The starting design is an antibody Fv that sits across a helix and neighbouring strands of its target, an ATP-grasp ribosomal peptide maturase from Streptomycetaceae. All structures and binding effects described here are computed, not measured, and may be mistaken.

Target sequence: MFQAKVDKAFDVRVTAVGDRLFGVRIDSPDIDWRHRQNLMTCTPVEVPESVACAVMVYLAELRLIYGAFDFAVTASGDWYFLECNPNGQWAWQPPETVEAIAQAIADQLEKGPDA

Starting design: VH: QVQLVQSGAEVKKPGSSVKVSCKASGGNFSLQNIHWVRQAPGQGLEWMGGILTMFNITDYNQRFKGRVTITADESTSTAYMELSSLRSEDTAVYYCARPGRNVELLPVLLYWGQGTLVTVSS VL: DIVMTQTPLSLSVTPGQPASISCRSSQSLLFFRGITLLHWYLQKPGQSPQLLIYFVSRRFSGVPDRFSGSGSGTDFTLKISRVEAEDVGVYYCMQNVEPPRTFGQGTKLEIK

Numbering is sequential along each chain and follows no antibody scheme. Binder residues are marked heavy or light, and all others belong to the target.

CDR-H3 occupies the centre. Heavy R101 and heavy V103 pair backbone to backbone with target F81 and W79, while the valine side chain rests against V51, F71 and W79. CDR-L1 lies along the target helix from E49 to V57, and CDR-H2 covers L62, C84 and P86. Salt bridges join heavy D59 to target R63, light R101 to E61, and light R33 to E49.

Swapping in heavy N102I + heavy Y111V is predicted to leave the Fv a weaker binder. The asparagine lay against target Y80, whereas the isoleucine only grazes W79 and Y80. Next door, heavy V103 loses its backbone hydrogen bond to W79 and its packing against V51 and W79. Heavy position 111 has no lasting target contact in either form. A β-branched residue at heavy 102 may disturb the strand pairing, although an indirect effect of the second mutation remains possible.

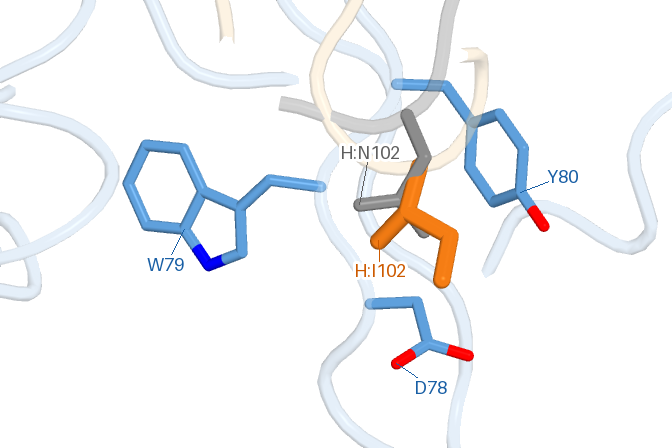
Heavy N102I beside target D78, W79 and Y80, with the old side chain gray, the new one orange and target residues blue. The close-ups each come from a single predicted structure, whose polar contacts are dashed; the text goes by what most predictions agree on, which may be fewer bonds.

Relative to the starting design, heavy F55S + heavy V103H weakens the predicted interaction. The variant cannot be placed reliably, so its contacts are unknown. Serine removes the ring that covered target C84 and P86, and histidine brings a larger, polar group to the nonpolar site around V51, F71 and W79. Either could be responsible.

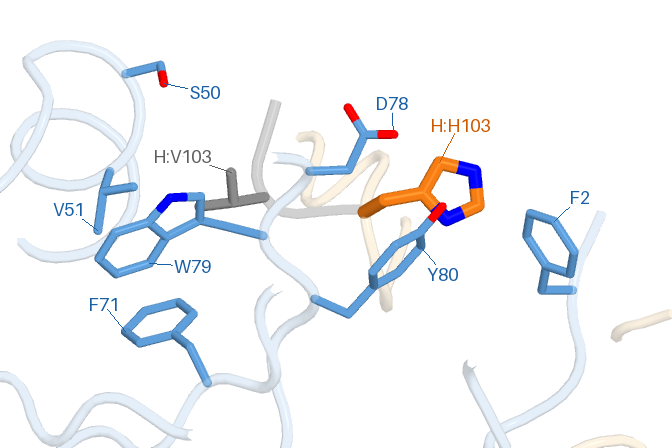
Heavy V103H, laid onto the earlier design's pose, near target V51, F71 and W79.

Variant heavy F55M + heavy P107F gives a predicted loss of affinity. Again, no dependable binding arrangement emerges. Methionine replaces the flat ring beside target P86 with a flexible chain, and phenylalanine may be too bulky where the compact proline met A54.

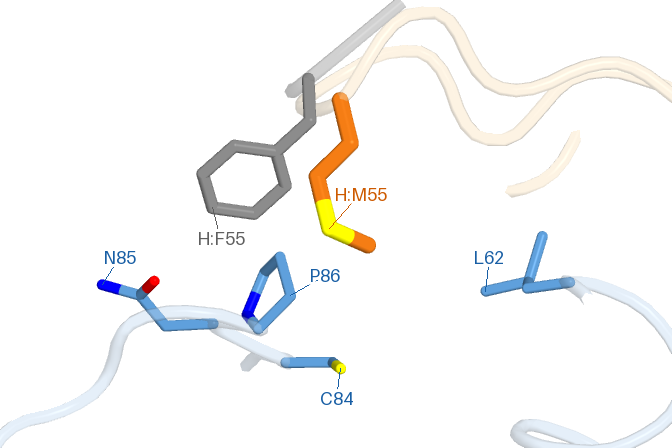
Heavy F55M near target L62, C84, N85 and P86.

With heavy L31V + light F32Y, the Fv is expected to bind about as well as before. The shorter valine gives up the leucine's contacts with target L82 and E83. The tyrosine retains the phenylalanine's packing against D19, L21, A52 and M56 and adds a hydrogen bond to the D19 backbone. These changes may cancel, or each may matter little. Neither is kept.

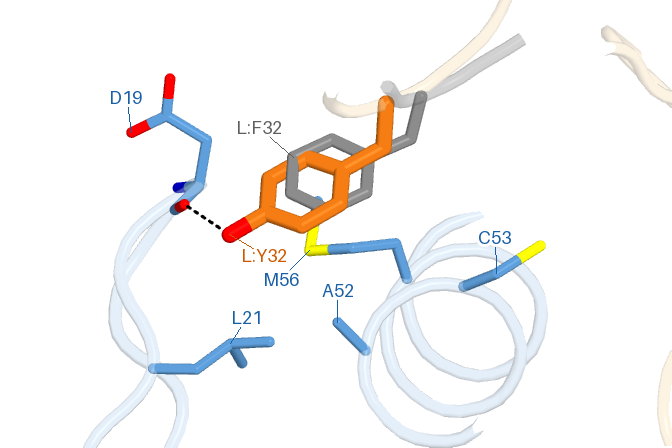
Light F32Y among target D19, L21, A52 and M56.

Compared with the starting design, heavy V103Y + heavy Y111D makes the modelled interaction weaker, and the bound position is uncertain. Tyrosine is plausibly too large for the space that valine fills between target V51, F71 and W79. Heavy Y111 had no persistent target contact, but a charge there could affect the base of the loop.

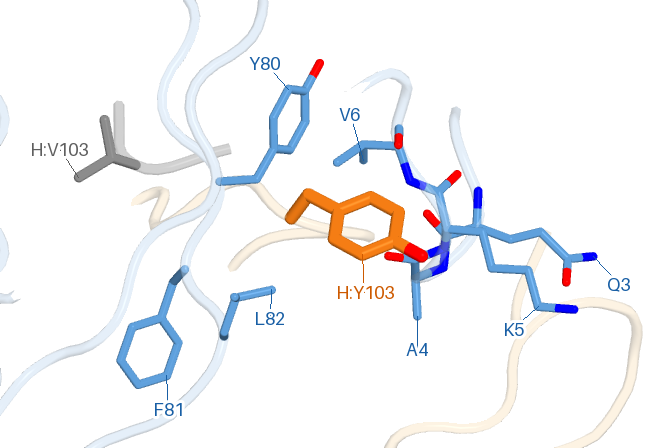
Heavy V103Y, overlaid on the earlier design's pose, with target Q3 to V6 and Y80 to L82.

Heavy L31N alone yields a predicted gain in affinity and becomes the best design so far. The leucine touched target L82 and E83, while the asparagine has no stable partner. The new contacts lie elsewhere: heavy N33 meets Y58, the backbone of heavy L52 hydrogen-bonds to Y58, and heavy T53 reaches L62. Valine also gave up the leucine's contacts, without a gain in its paired variant, so the polar side chain may help the neighbouring loops settle against the helix.

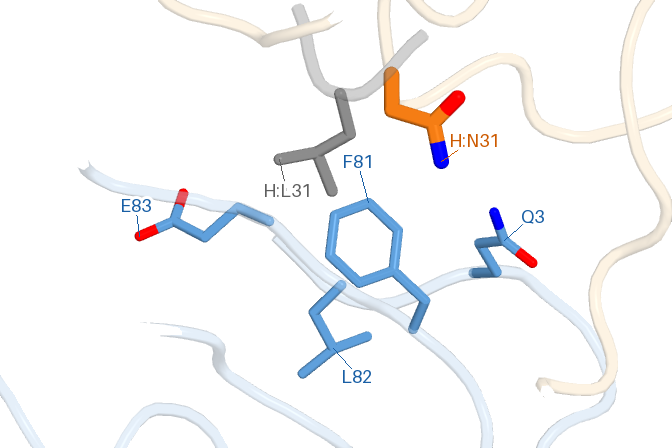
Heavy L31N near target Q3, F81, L82 and E83.

Adding heavy P107T + light F32T is predicted to make a stronger binder, and both mutations are carried forward. The proline touched target A54, whereas the threonine replacing it lies further along the helix against V57 and Y58. Light T32 gives up the broad aromatic contact and only brushes M56, but light F31 gains A60 and light R33 gains A52 and C53. Small side chains may let both loops fit the helix better, though their contributions cannot be separated.

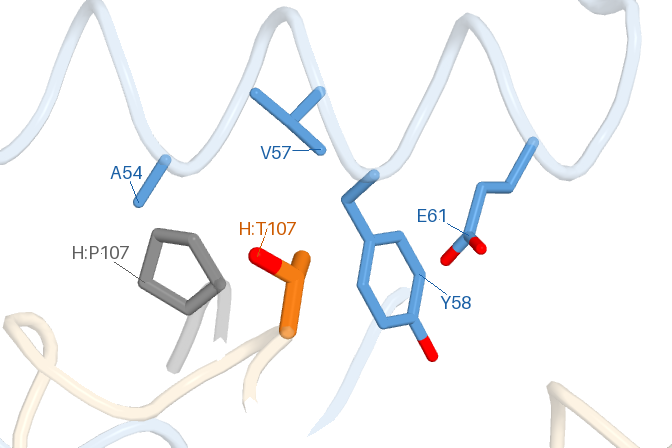
Heavy P107T beside target A54, V57, Y58 and E61.

Relative to the best design so far, heavy F55K + heavy V103L makes the computed interaction far weaker. Lysine still lies against target N85 and P86, as the phenylalanine does at this stage. Leucine keeps V51 but trades F71 and W79 for S50 and A54, and the backbone hydrogen bond to W79 disappears. This suggests that hydrophobicity alone is insufficient at heavy 103 and that a longer side chain pulls the loop off the strand. The lysine's charge may add to the cost.

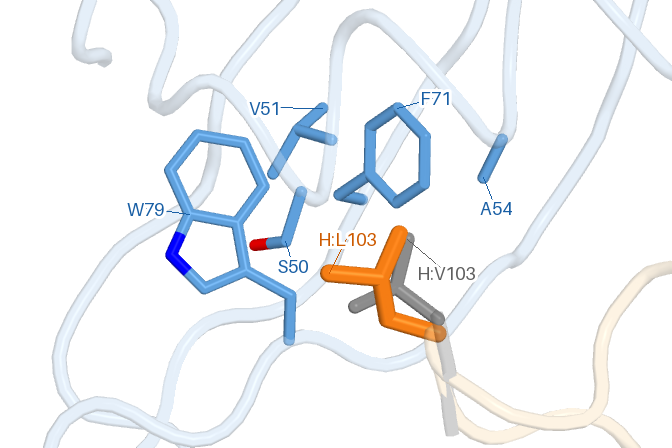
Heavy V103L among target S50, V51, A54, F71 and W79.

Variant heavy F55H + heavy N102L leaves predicted affinity about level and is not retained. Histidine preserves the ring's contacts with target N85 and P86, while leucine keeps Y80 and adds D78. Elsewhere, heavy I57 gains L64, but hydrogen bonds to Y58 are lost. A polar ring thus seems acceptable at heavy 55, at least in this pairing.

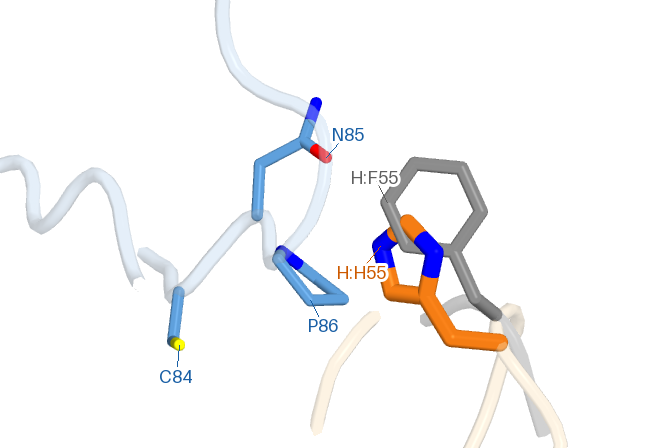
Heavy F55H beside target C84, N85 and P86.

Swapping in heavy R101Q is expected to give a roughly equal binder, and the arginine stays. Glutamine loses the contact with target F2 and the side-chain hydrogen bond to the F81 backbone, yet main-chain pairing with F81 survives. The backbone appears to do the important work here.

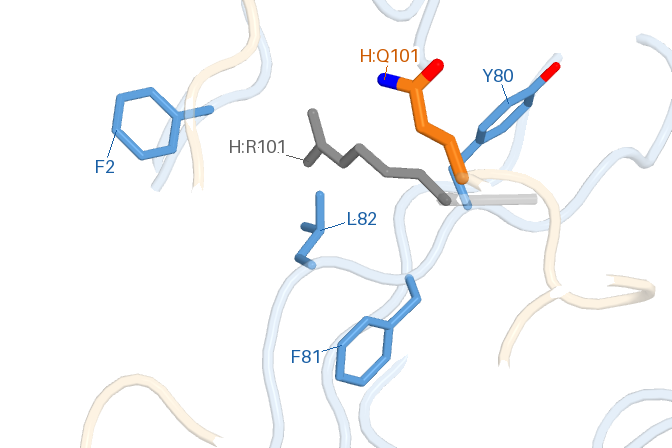
Heavy R101Q near target F2, Y80, F81 and L82.

Against the best design so far, heavy T53P + light R33K weakens the predicted interaction. Proline loses the threonine's contact with target L62, and adjacent heavy L52 no longer hydrogen-bonds to Y58. Lysine touches E49 but lacks the arginine's salt bridge and its packing against A52 and C53. A constrained CDR-H2 backbone or a looser hold on the helix could explain the decline.

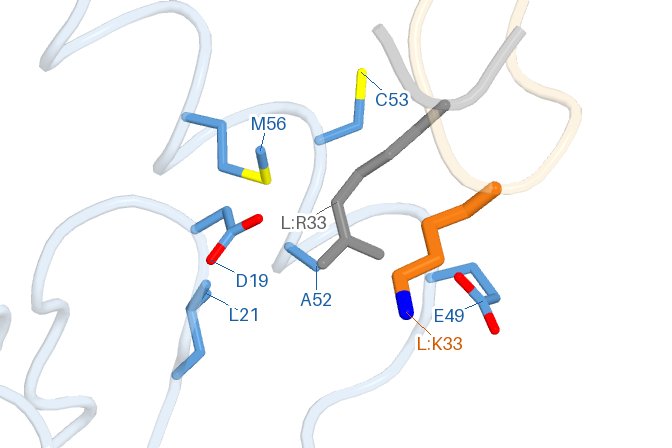
Light R33K with target E49, A52, C53 and M56.

Variant heavy N102H + light G34S brings a predicted affinity gain and becomes the best design so far. Histidine keeps the asparagine's contact with target Y80 and adds packing and a hydrogen bond to D78. Where glycine had no steady partner, serine hydrogen-bonds to E49 through both backbone and side chain. The Fv also shifts, bringing heavy W47 onto E61 and heavy I57 onto L64, and heavy N31 bonds to the C84 backbone as hydrogen bonds to Y58 are lost. Both mutations offer donors to acidic residues, a plausible benefit that cannot be assigned to either alone.

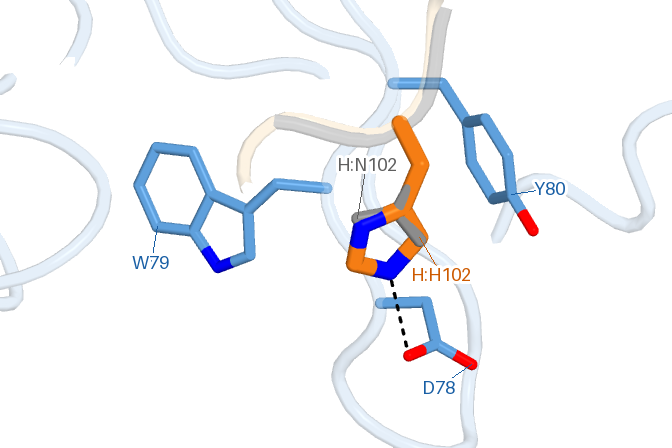
Heavy N102H beside target D78, W79 and Y80.

Introducing heavy M54K + heavy E104L is predicted to leave binding about as strong, and neither is adopted. The original residues had no sustained contact, and their replacements merely skim target E83 and S50, respectively. Both positions probably lie too far out for the charge changes to matter much.

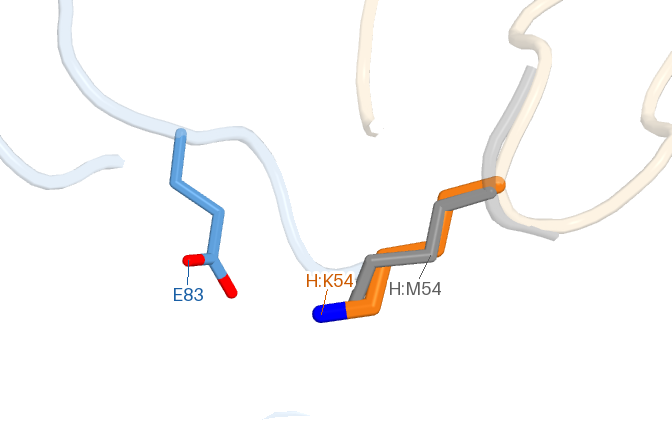
Heavy M54K near target E83.

Relative to the best design so far, heavy R101Q + light I35M makes the modelled interaction neither clearly stronger nor weaker, so the pair is dropped. Glutamine again loses target F2 while preserving backbone pairing with F81. Methionine covers E49, S50 and C53 just as isoleucine did, suggesting that this surface accepts either shape.

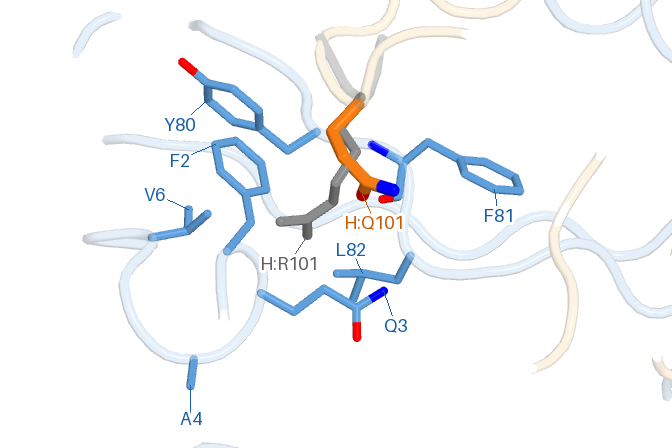
Heavy R101Q with target F2, Q3, Y80, F81 and L82.

The best design overall carries heavy L31N + heavy N102H + heavy P107T + light F32T + light G34S. It is predicted to bind far better than the starting design, and its interface is modelled with confidence.

Final design: VH: QVQLVQSGAEVKKPGSSVKVSCKASGGNFSNQNIHWVRQAPGQGLEWMGGILTMFNITDYNQRFKGRVTITADESTSTAYMELSSLRSEDTAVYYCARPGRHVELLTVLLYWGQGTLVTVSS VL: DIVMTQTPLSLSVTPGQPASISCRSSQSLLFTRSITLLHWYLQKPGQSPQLLIYFVSRRFSGVPDRFSGSGSGTDFTLKISRVEAEDVGVYYCMQNVEPPRTFGQGTKLEIK

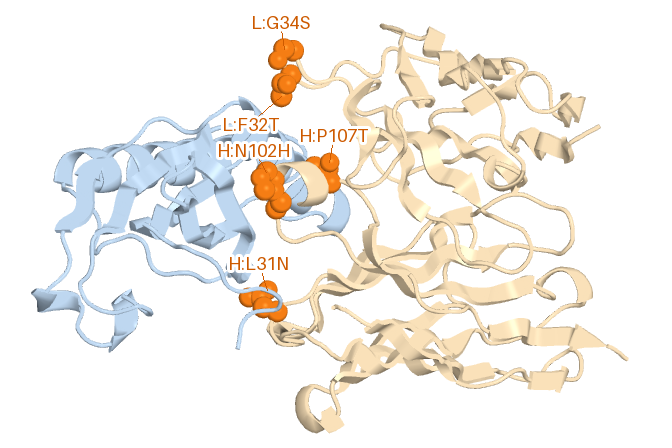
The whole final complex, with the target pale blue, the binder pale orange and side chains that differ from the start as orange spheres.

Against this target, the predictions favor a CDR-H3 that pairs its backbone with W79 and F81 and places a compact valine, heavy V103, against V51, F71 and W79. Heavy 101 accepts arginine or glutamine. Around this core they favor asparagine at heavy 31, the only improvement isolated by a single mutation. Paired mutations support hydrogen-bond donors at heavy 102 and light 34, facing target D78 and E49, small threonines at heavy 107 and light 32 along the helix, and a ring at heavy 55 beside P86. The salt bridges from heavy D59 to R63 and light R101 to E61 remain in the final design, though neither was tested.

The changes to avoid, each seen only alongside another mutation, are larger residues at heavy 103, loss of the ring at heavy 55 or heavy 111, isoleucine at heavy 102, phenylalanine at heavy 107, and proline at heavy 53 with lysine at light 33.